# Side chains at the interface of a nanobody and an SMc04008-like protein

The target was an SMc04008-like domain-containing protein from Alphaproteobacteria: MAQSPDPLDQLDDAVAAAAFRRLVRHLRHRHDAQNIDLMGLSGFCRNCLADWIRDAGYDGDKAEARELIHGMPQDEWKATRQTPATQEQLDRMEASLKKNRVD

The starting binder was a nanobody (VHH): QVQLQESGGGLVQPGGSLRLSCAASGFNLYYADDLWVRQAPEKGLEWVSTIEAESGPIYYKDSVKGRFTVSRDNAKNTLYLQMNSLKPEDAAQYYCATSLDIPSVEVQYRGQGTQVTVSS

Predicted structure:
């Protein structure tokens, strides 16, 4: 209440929705960027986007939201797109998760 | 260090059976979604089955339903795939993989694979 409105909040919903869909489709194309990589770099990944659409009111369950974002069933994505984690990826992910915490 | 080691592959006749094992160390299979994935020569990876974390559901690719059974022995930290009524199209390198859902991120580990050959 005490803060000024963020100009982002004034962005037309149709424009924001189009940009979001473009982001999702780009991430589908870039399946070489693993969710663990995205988390390590930026503190979020495709699963976060699935969580966020559910938070915003999407009626599907966790698996349905993840399928919507990834563009395929999760068992298929895990089997055909996900690669084994390296220790470097795990270390970067852990450091990134610590940065996400708000205290 | 997480390691997954598959075993139990071999040569069988059509209609035969094999039981694959995946022994895990450094990681508790019970808390992950555990998968069997296969790859035939000159083909991509193909999902076969999943047993979800804890007491979660079990899923199979349609072409193996009724013939394959996945199970997990928590005391031995070992994943199994019982393959019955094997067909030539089941011939592949079979891998076990685990996918741990750390809220909003997935971590996968995968073994080296074991070869299944089906021939007369």
């Amino acid at each position: 209440m005490a803060q000024s409105p963020d100009p982002l909040d004034q962005l037309d919903d149709a424009v924001a929705a189009a940009a979001f869909r473009r982001l999702v489709r780009h991430l589908r194309h870039r399946h070489d960027a693993q969710n663990i990589d995205l988390m390590g770099l930026s503190g979020f990944c495709r699963n976060c986007l699935a969580d966020w659409i559910r938070d915003a009111g999407y009626d599907g369950d966790k698996a349905e939201a993840r399928e919507l974002i990834h563009g395929m069933p999760q068992d298929e994505w895990k089997a055909t797109r996900q690669t084994p984690a390296t220790q470097e990826q795990l270390d970067r992910m852990e450091a990134s998760l610590k940065k996400n915490r708000v205290d | 260090q997480v390691q997954l080691q598959e075993s139990g592959g071999g040569l069988v006749q059509p209609g035969g059976s094999l039981r694959l094992s995946c022994a895990a160390s450094g990681f508790n299979l019970y808390y992950a979604d555990d998968l069997w994935v296969r790859q035939a020569p000159e083909k991509g990876l193909e999902w076969v089955s999943t047993i979800e974390a804890e007491s979660g559901p079990i899923y199979y690719k349609d072409s193996v339903k009724g013939r394959f059974t996945v199970s997990r022995d928590n005391a031995k930290n070992t994943l199994y795939l019982q393959m019955n009524s094997l067909k030539p199209e089941d011939a592949a390198q079979y891998y076990c993989a685990t996918s741990l859902d750390i809220p909003s991120v997935e971590v996968q580990y995968r073994g080296q694979g074991t070869q299944v050959t089906v021939s007369s």

The site was largely helical. Target Lys78 lay against binder Asp33 and Leu35 in CDR1 and Ser99 in CDR3, while the framework covered target Asp75 and Ala79. CDR3 also reached the target's basic Lys62 and Arg66, its hydrophobic Ile36, Met39 and Met93, and its loop from Gln82 to Ala85.

Numbering is sequential along each chain and follows no antibody scheme. All structures and outcomes here were computed, and none was measured. Each round was compared with the reference, meaning the best design up to that point.

## 1. Position 59

With phenylalanine in place of Tyr59 in CDR2, predicted binding was essentially unchanged. Either ring only grazed target Asp75, suggesting that the hydroxyl contributed little. The starting design remained the reference.

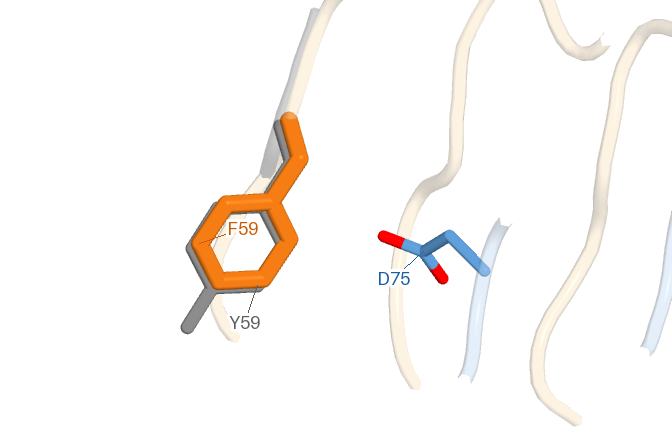
Phenylalanine in place of Tyr59 near target Asp75, with the old side chain gray, the new one orange and target residues blue. The close-ups each come from a single predicted structure, whose polar contacts are dashed; the discussion ignores those that don't recur across predictions.

## 2. Position 99

Tyrosine in place of Ser99 in CDR3 ranked far lower and was dropped. Serine had rested against target Lys78, whereas the variant could not be placed reliably. The aromatic ring may have been too bulky for this spot.

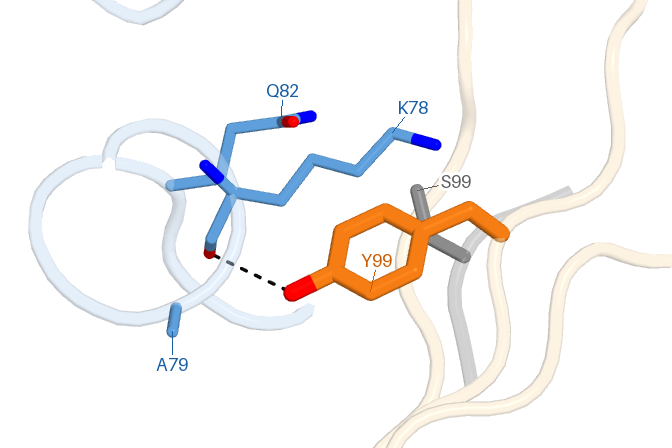
Tyrosine in place of Ser99, with target Lys78, Ala79 and Gln82.

## 3. Position 106

Aspartate in place of Glu106 in CDR3 improved predicted binding and entered the reference. Glutamate had only brushed the target. Aspartate hydrogen-bonded to target Asn47 and made a backbone hydrogen bond to target Gln82. The charge was the same, so the shorter side chain probably fitted better.

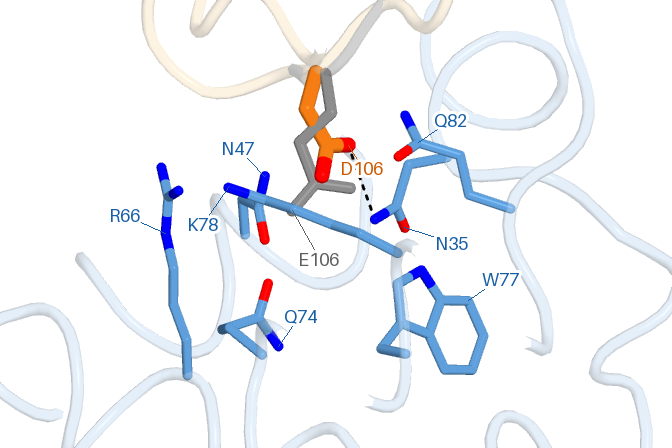
Aspartate in place of Glu106, with target Asn35, Asn47, Arg66, Gln74, Trp77, Lys78 and Gln82.

## 4. Position 106

Threonine in place of Asp106 made the modelled interaction much weaker, and aspartate stayed. The bonds to target Asn47 and Gln82 survived, but binder Gln108 lost its hydrogen bond to Gln82. Threonine branches close to the backbone and may have strained the loop, though the contacts hardly explained so large a drop.

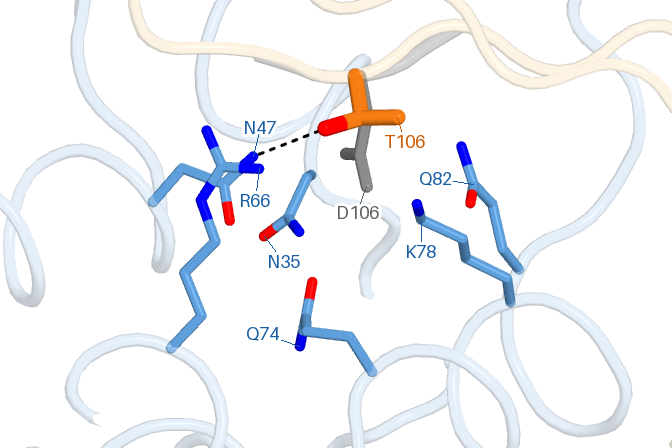
Threonine in place of Asp106, with target residues including Asn47 and Gln82.

## 5. Positions 35 and 101

Tyrosine in place of Leu35 in CDR1, together with serine in place of Asp101 in CDR3, ranked far lower, and neither was kept. Leucine had lain against target Lys78, and aspartate had formed salt bridges with target Lys62 and Arg66. No dependable arrangement emerged for the variant. Added bulk, lost charge or both could have been responsible.

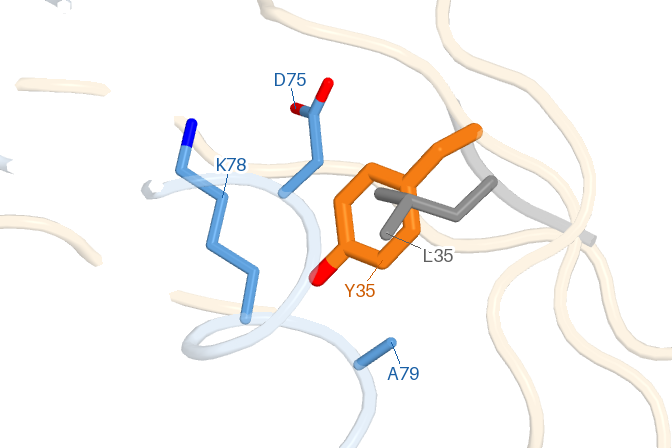
Tyrosine in place of Leu35, with target Asp75, Lys78 and Ala79.

## 6. Position 106

With asparagine in place of Asp106, the design was predicted to bind worse and was set aside. The amide resembles aspartate in shape, though it is neutral, and it kept the bonds to target Asn47 and Gln82. The contacts left the decline unexplained.

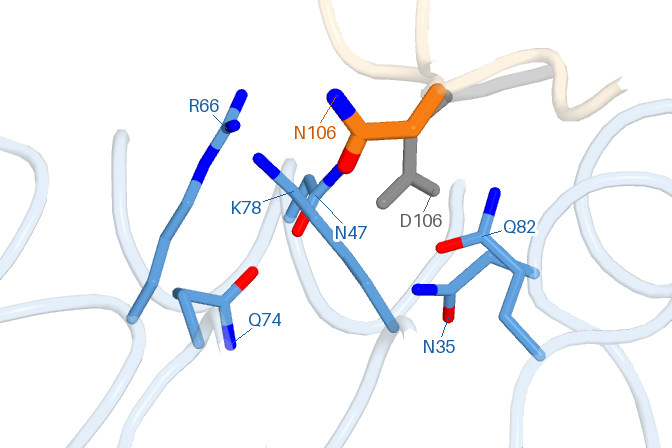
Asparagine in place of Asp106, with target residues including Asn47 and Gln82.

## 7. Positions 35 and 99

Aspartate in place of Leu35 and tryptophan in place of Ser99 greatly reduced predicted binding, so the reference stood. Both original residues had touched target Lys78, and the variant's placement was uncertain. Tryptophan echoed the bulky ring of round 2, but its effect could not be separated from the loss of leucine.

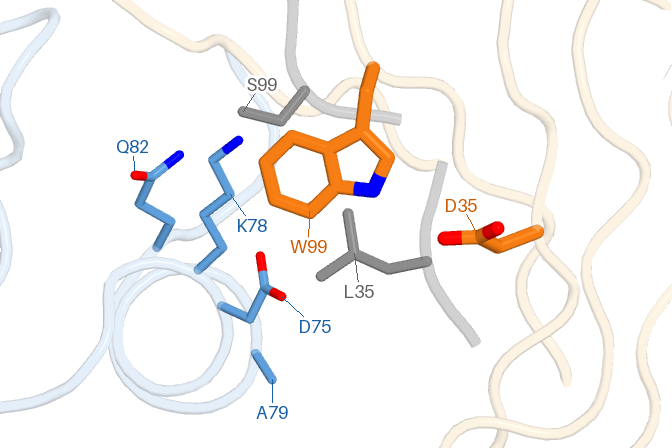
Tryptophan in place of Ser99 and aspartate in place of Leu35, with target Asp75, Lys78, Ala79 and Gln82.

## 8. Position 101

Threonine in place of Asp101 ranked lower and was not retained. The salt bridges with target Lys62 and Arg66 gave way to a glancing contact with Arg66. Binder Pro103 gained packing against target Leu97, and binder Ser104 a backbone hydrogen bond to target Asn47, but these apparently did not make up for the lost charge pairing.

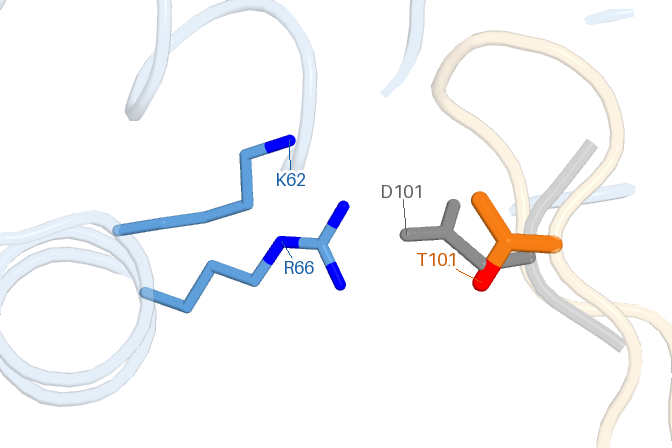
Threonine in place of Asp101, with target Lys62 and Arg66.

## 9. Position 35

Asparagine in place of the binder's Leu35 weakened the modelled interaction sharply and was discarded. No trustworthy binding geometry was found. Lysine has a long hydrocarbon stem beneath its charged tip, so leucine plausibly gave target Lys78 a nonpolar surface that a polar amide could not supply.

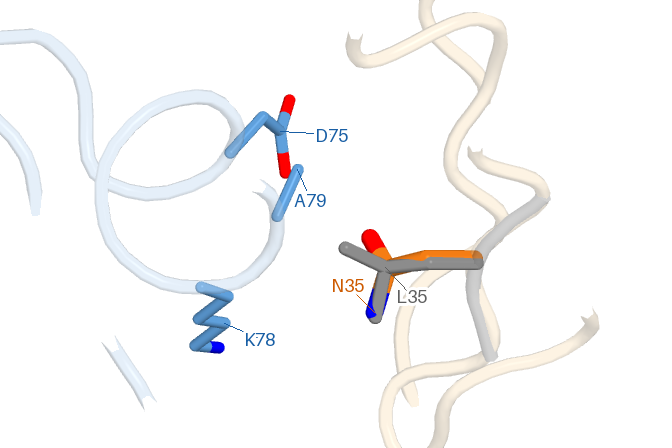
Asparagine in place of Leu35, laid onto the earlier design's pose, with target Asp75, Lys78 and Ala79.

## 10. Positions 58 and 103

Threonine in place of Ile58 in CDR2, with leucine in place of Pro103 in CDR3, ranked higher, and both were carried forward. Position 58 had no lasting target contact before or after. Proline had only skimmed target Leu97, whereas leucine settled against it. Binder Ser104 gained a backbone hydrogen bond to target Asn47, while binder Val105 lost its packing against target Cys45. The new hydrophobic contact was a plausible cause, but neither substitution was tested alone.

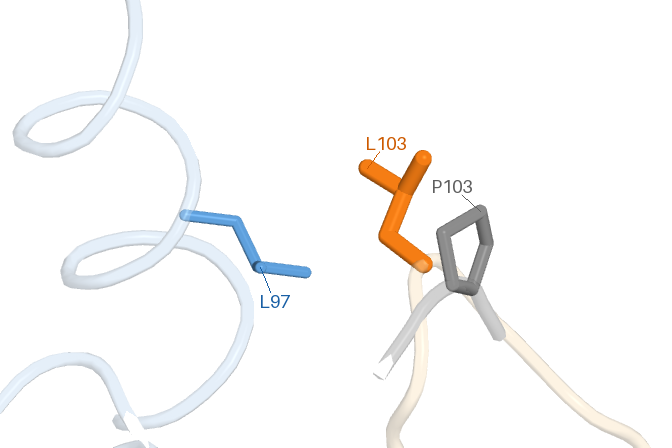
Leucine in place of Pro103, with target Leu97.

## 11. Positions 35 and 101

A variant with tyrosine in place of Leu35 and threonine in place of Asp101 was predicted to bind far worse and was dropped. It replaced the partners of target Lys78, Lys62 and Arg66 and could not be positioned with confidence. Threonine alone had cost less in round 8, hinting that tyrosine added harm, although the reference had since changed.

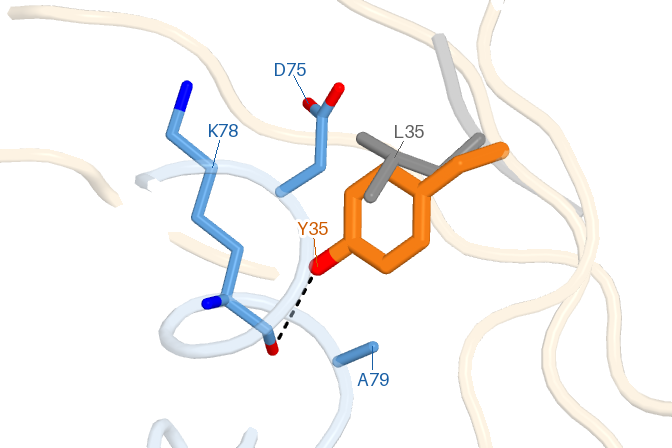
Tyrosine in place of Leu35, with target Asp75, Lys78 and Ala79.

## 12. Positions 34 and 101

Asparagine in place of Asp34 in CDR1, with lysine in place of Asp101, ranked far lower, and neither was adopted. Position 34 had no steady target contact in either form. The new lysine put a positive charge beside target Lys62, where a salt bridge had been, and binder Ser104 lost its bonds to target Asn47 and Asp51. Repulsion probably outweighed the new contacts from binder Ser99 to target Lys78 and from binder Leu103 to target Glu94, though position 34 may also have mattered.

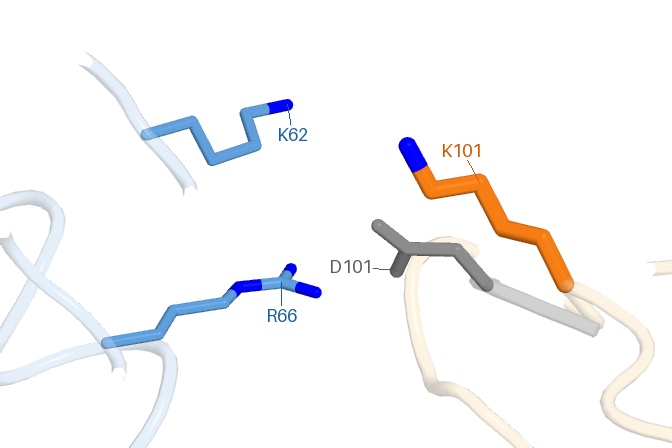
Lysine in place of Asp101, with target Lys62 and Arg66.

## 13. Position 108

Histidine in place of Gln108 in CDR3 left predicted binding about the same, so glutamine stayed. The ring added packing against target Thr83 and Pro84, and the backbone pairing with target Ala85 persisted. Binder Ser99 and Asp106 also gained contacts with target Gln82. However, position 108 lost its hydrogen bond to the target backbone at Lys78, as did binder Arg110 at Gln82. Gains and losses seemed to cancel.

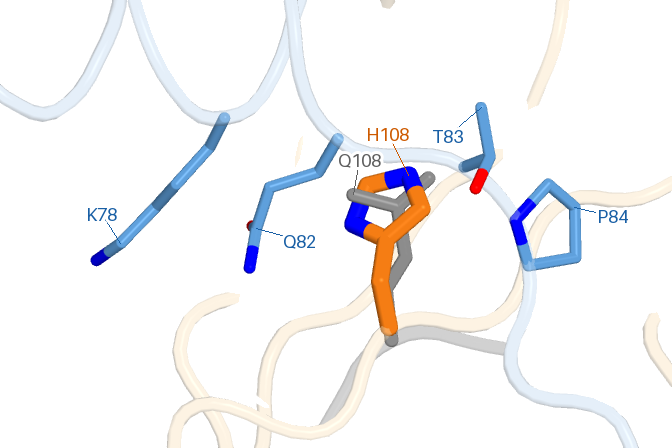
Histidine in place of Gln108, with target Lys78, Gln82, Thr83 and Pro84.

## 14. Position 99

Aspartate in place of Ser99 ranked about level with the reference and was not kept. It still lay against target Lys78, adding a salt bridge to it and a hydrogen bond to target Gln82, while binder Gln108 lost its own bond to Gln82. A salt bridge can bring little net gain, because both charges must shed water to form it.

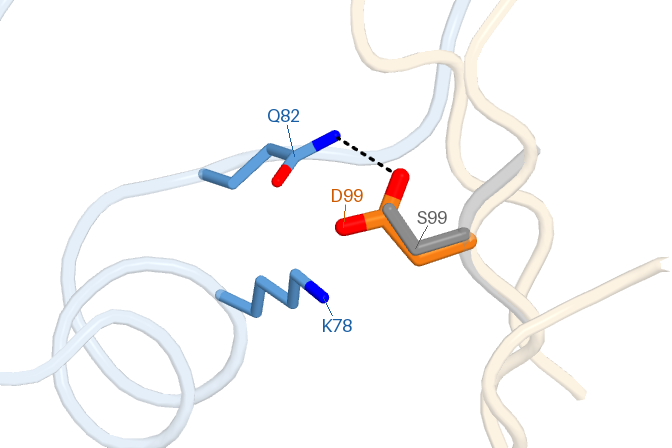
Aspartate in place of Ser99, with target Lys78 and Gln82.

## 15. Position 99

With glutamate in place of Ser99, the modelled interaction got stronger, giving a new reference. Glutamate kept the contact with target Lys78 and both packed against and hydrogen-bonded to target Gln82, which again lost its bond from binder Gln108. Binder Asp106 gained packing against target Asn35 and a hydrogen bond to target Trp77. Since aspartate had offered the same charge without benefit, the extra reach probably mattered.

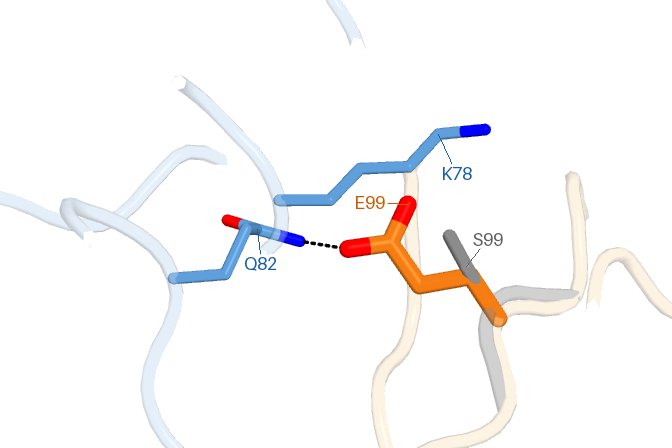
Glutamate in place of Ser99, with target Lys78 and Gln82.

## 16. Position 106

Serine in place of Asp106 left predicted binding roughly unchanged, and aspartate was retained. Serine kept the hydrogen bond to target Asn47 and the backbone bond to target Gln82, but lacked aspartate's further bonds to target Asn35, Trp77 and Gln82. Binder Gln108 also lost its packing against Gln82. In this background, neither those contacts nor a negative charge at 106 appeared essential.

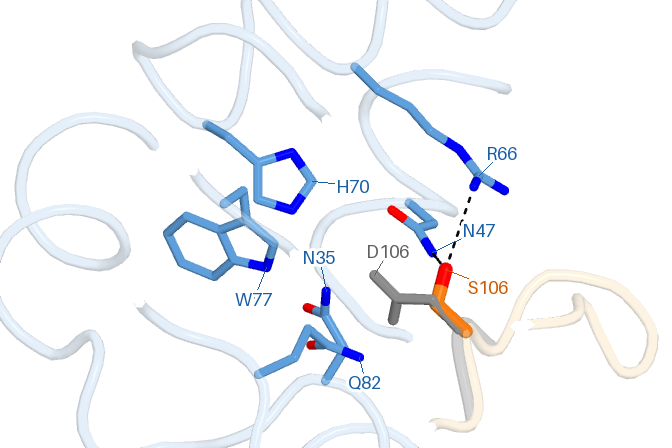
Serine in place of Asp106, with target Asn35, Asn47, Arg66, His70, Trp77 and Gln82.

## What the target wants from a binder

The best design came from round 15: QVQLQESGGGLVQPGGSLRLSCAASGFNLYYADDLWVRQAPEKGLEWVSTIEAESGPTYYKDSVKGRFTVSRDNAKNTLYLQMNSLKPEDAAQYYCATELDILSVDVQYRGQGTQVTVSS

It carried Thr58, Glu99, Leu103 and Asp106, ranked far above the start, and had a confidently predicted interface.

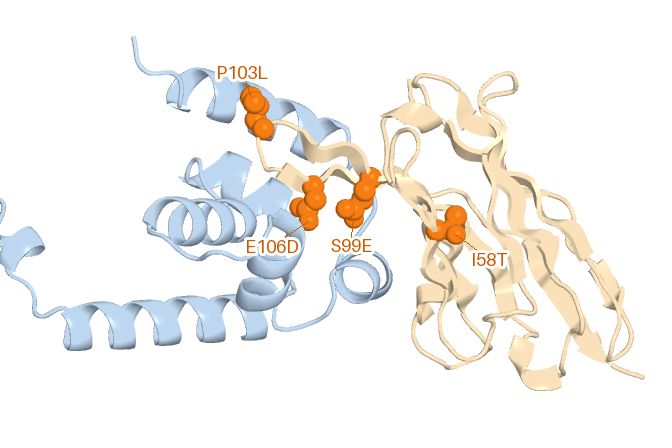
The whole final complex, with the target pale blue, the binder pale orange and side chains that differ from the start as orange spheres.

The predictions favored an interface carried mainly by CDR3. They preferred aspartate at binder position 101, facing target Lys62 and Arg66, and glutamate at 99, spanning target Lys78 and Gln82. Position 106 did best with aspartate or serine, both short and able to hydrogen-bond to target Asn47. In CDR1, leucine at 35 was preferred against target Lys78.

Binder Leu103 against target Leu97 was favored in the company of Thr58, and position 108 accepted glutamine or histidine. Binder Ile102, Val105 and Val107 covered target Met93, but were never varied.

The predictions argued against neutral or positive residues at 101, large aromatic rings at 99 and replacing leucine at 35, although several of those substitutions were seen only in pairs. At 106 they disfavored glutamate, threonine and asparagine, even though the last two kept the hydrogen bonds to target Asn47 and Gln82.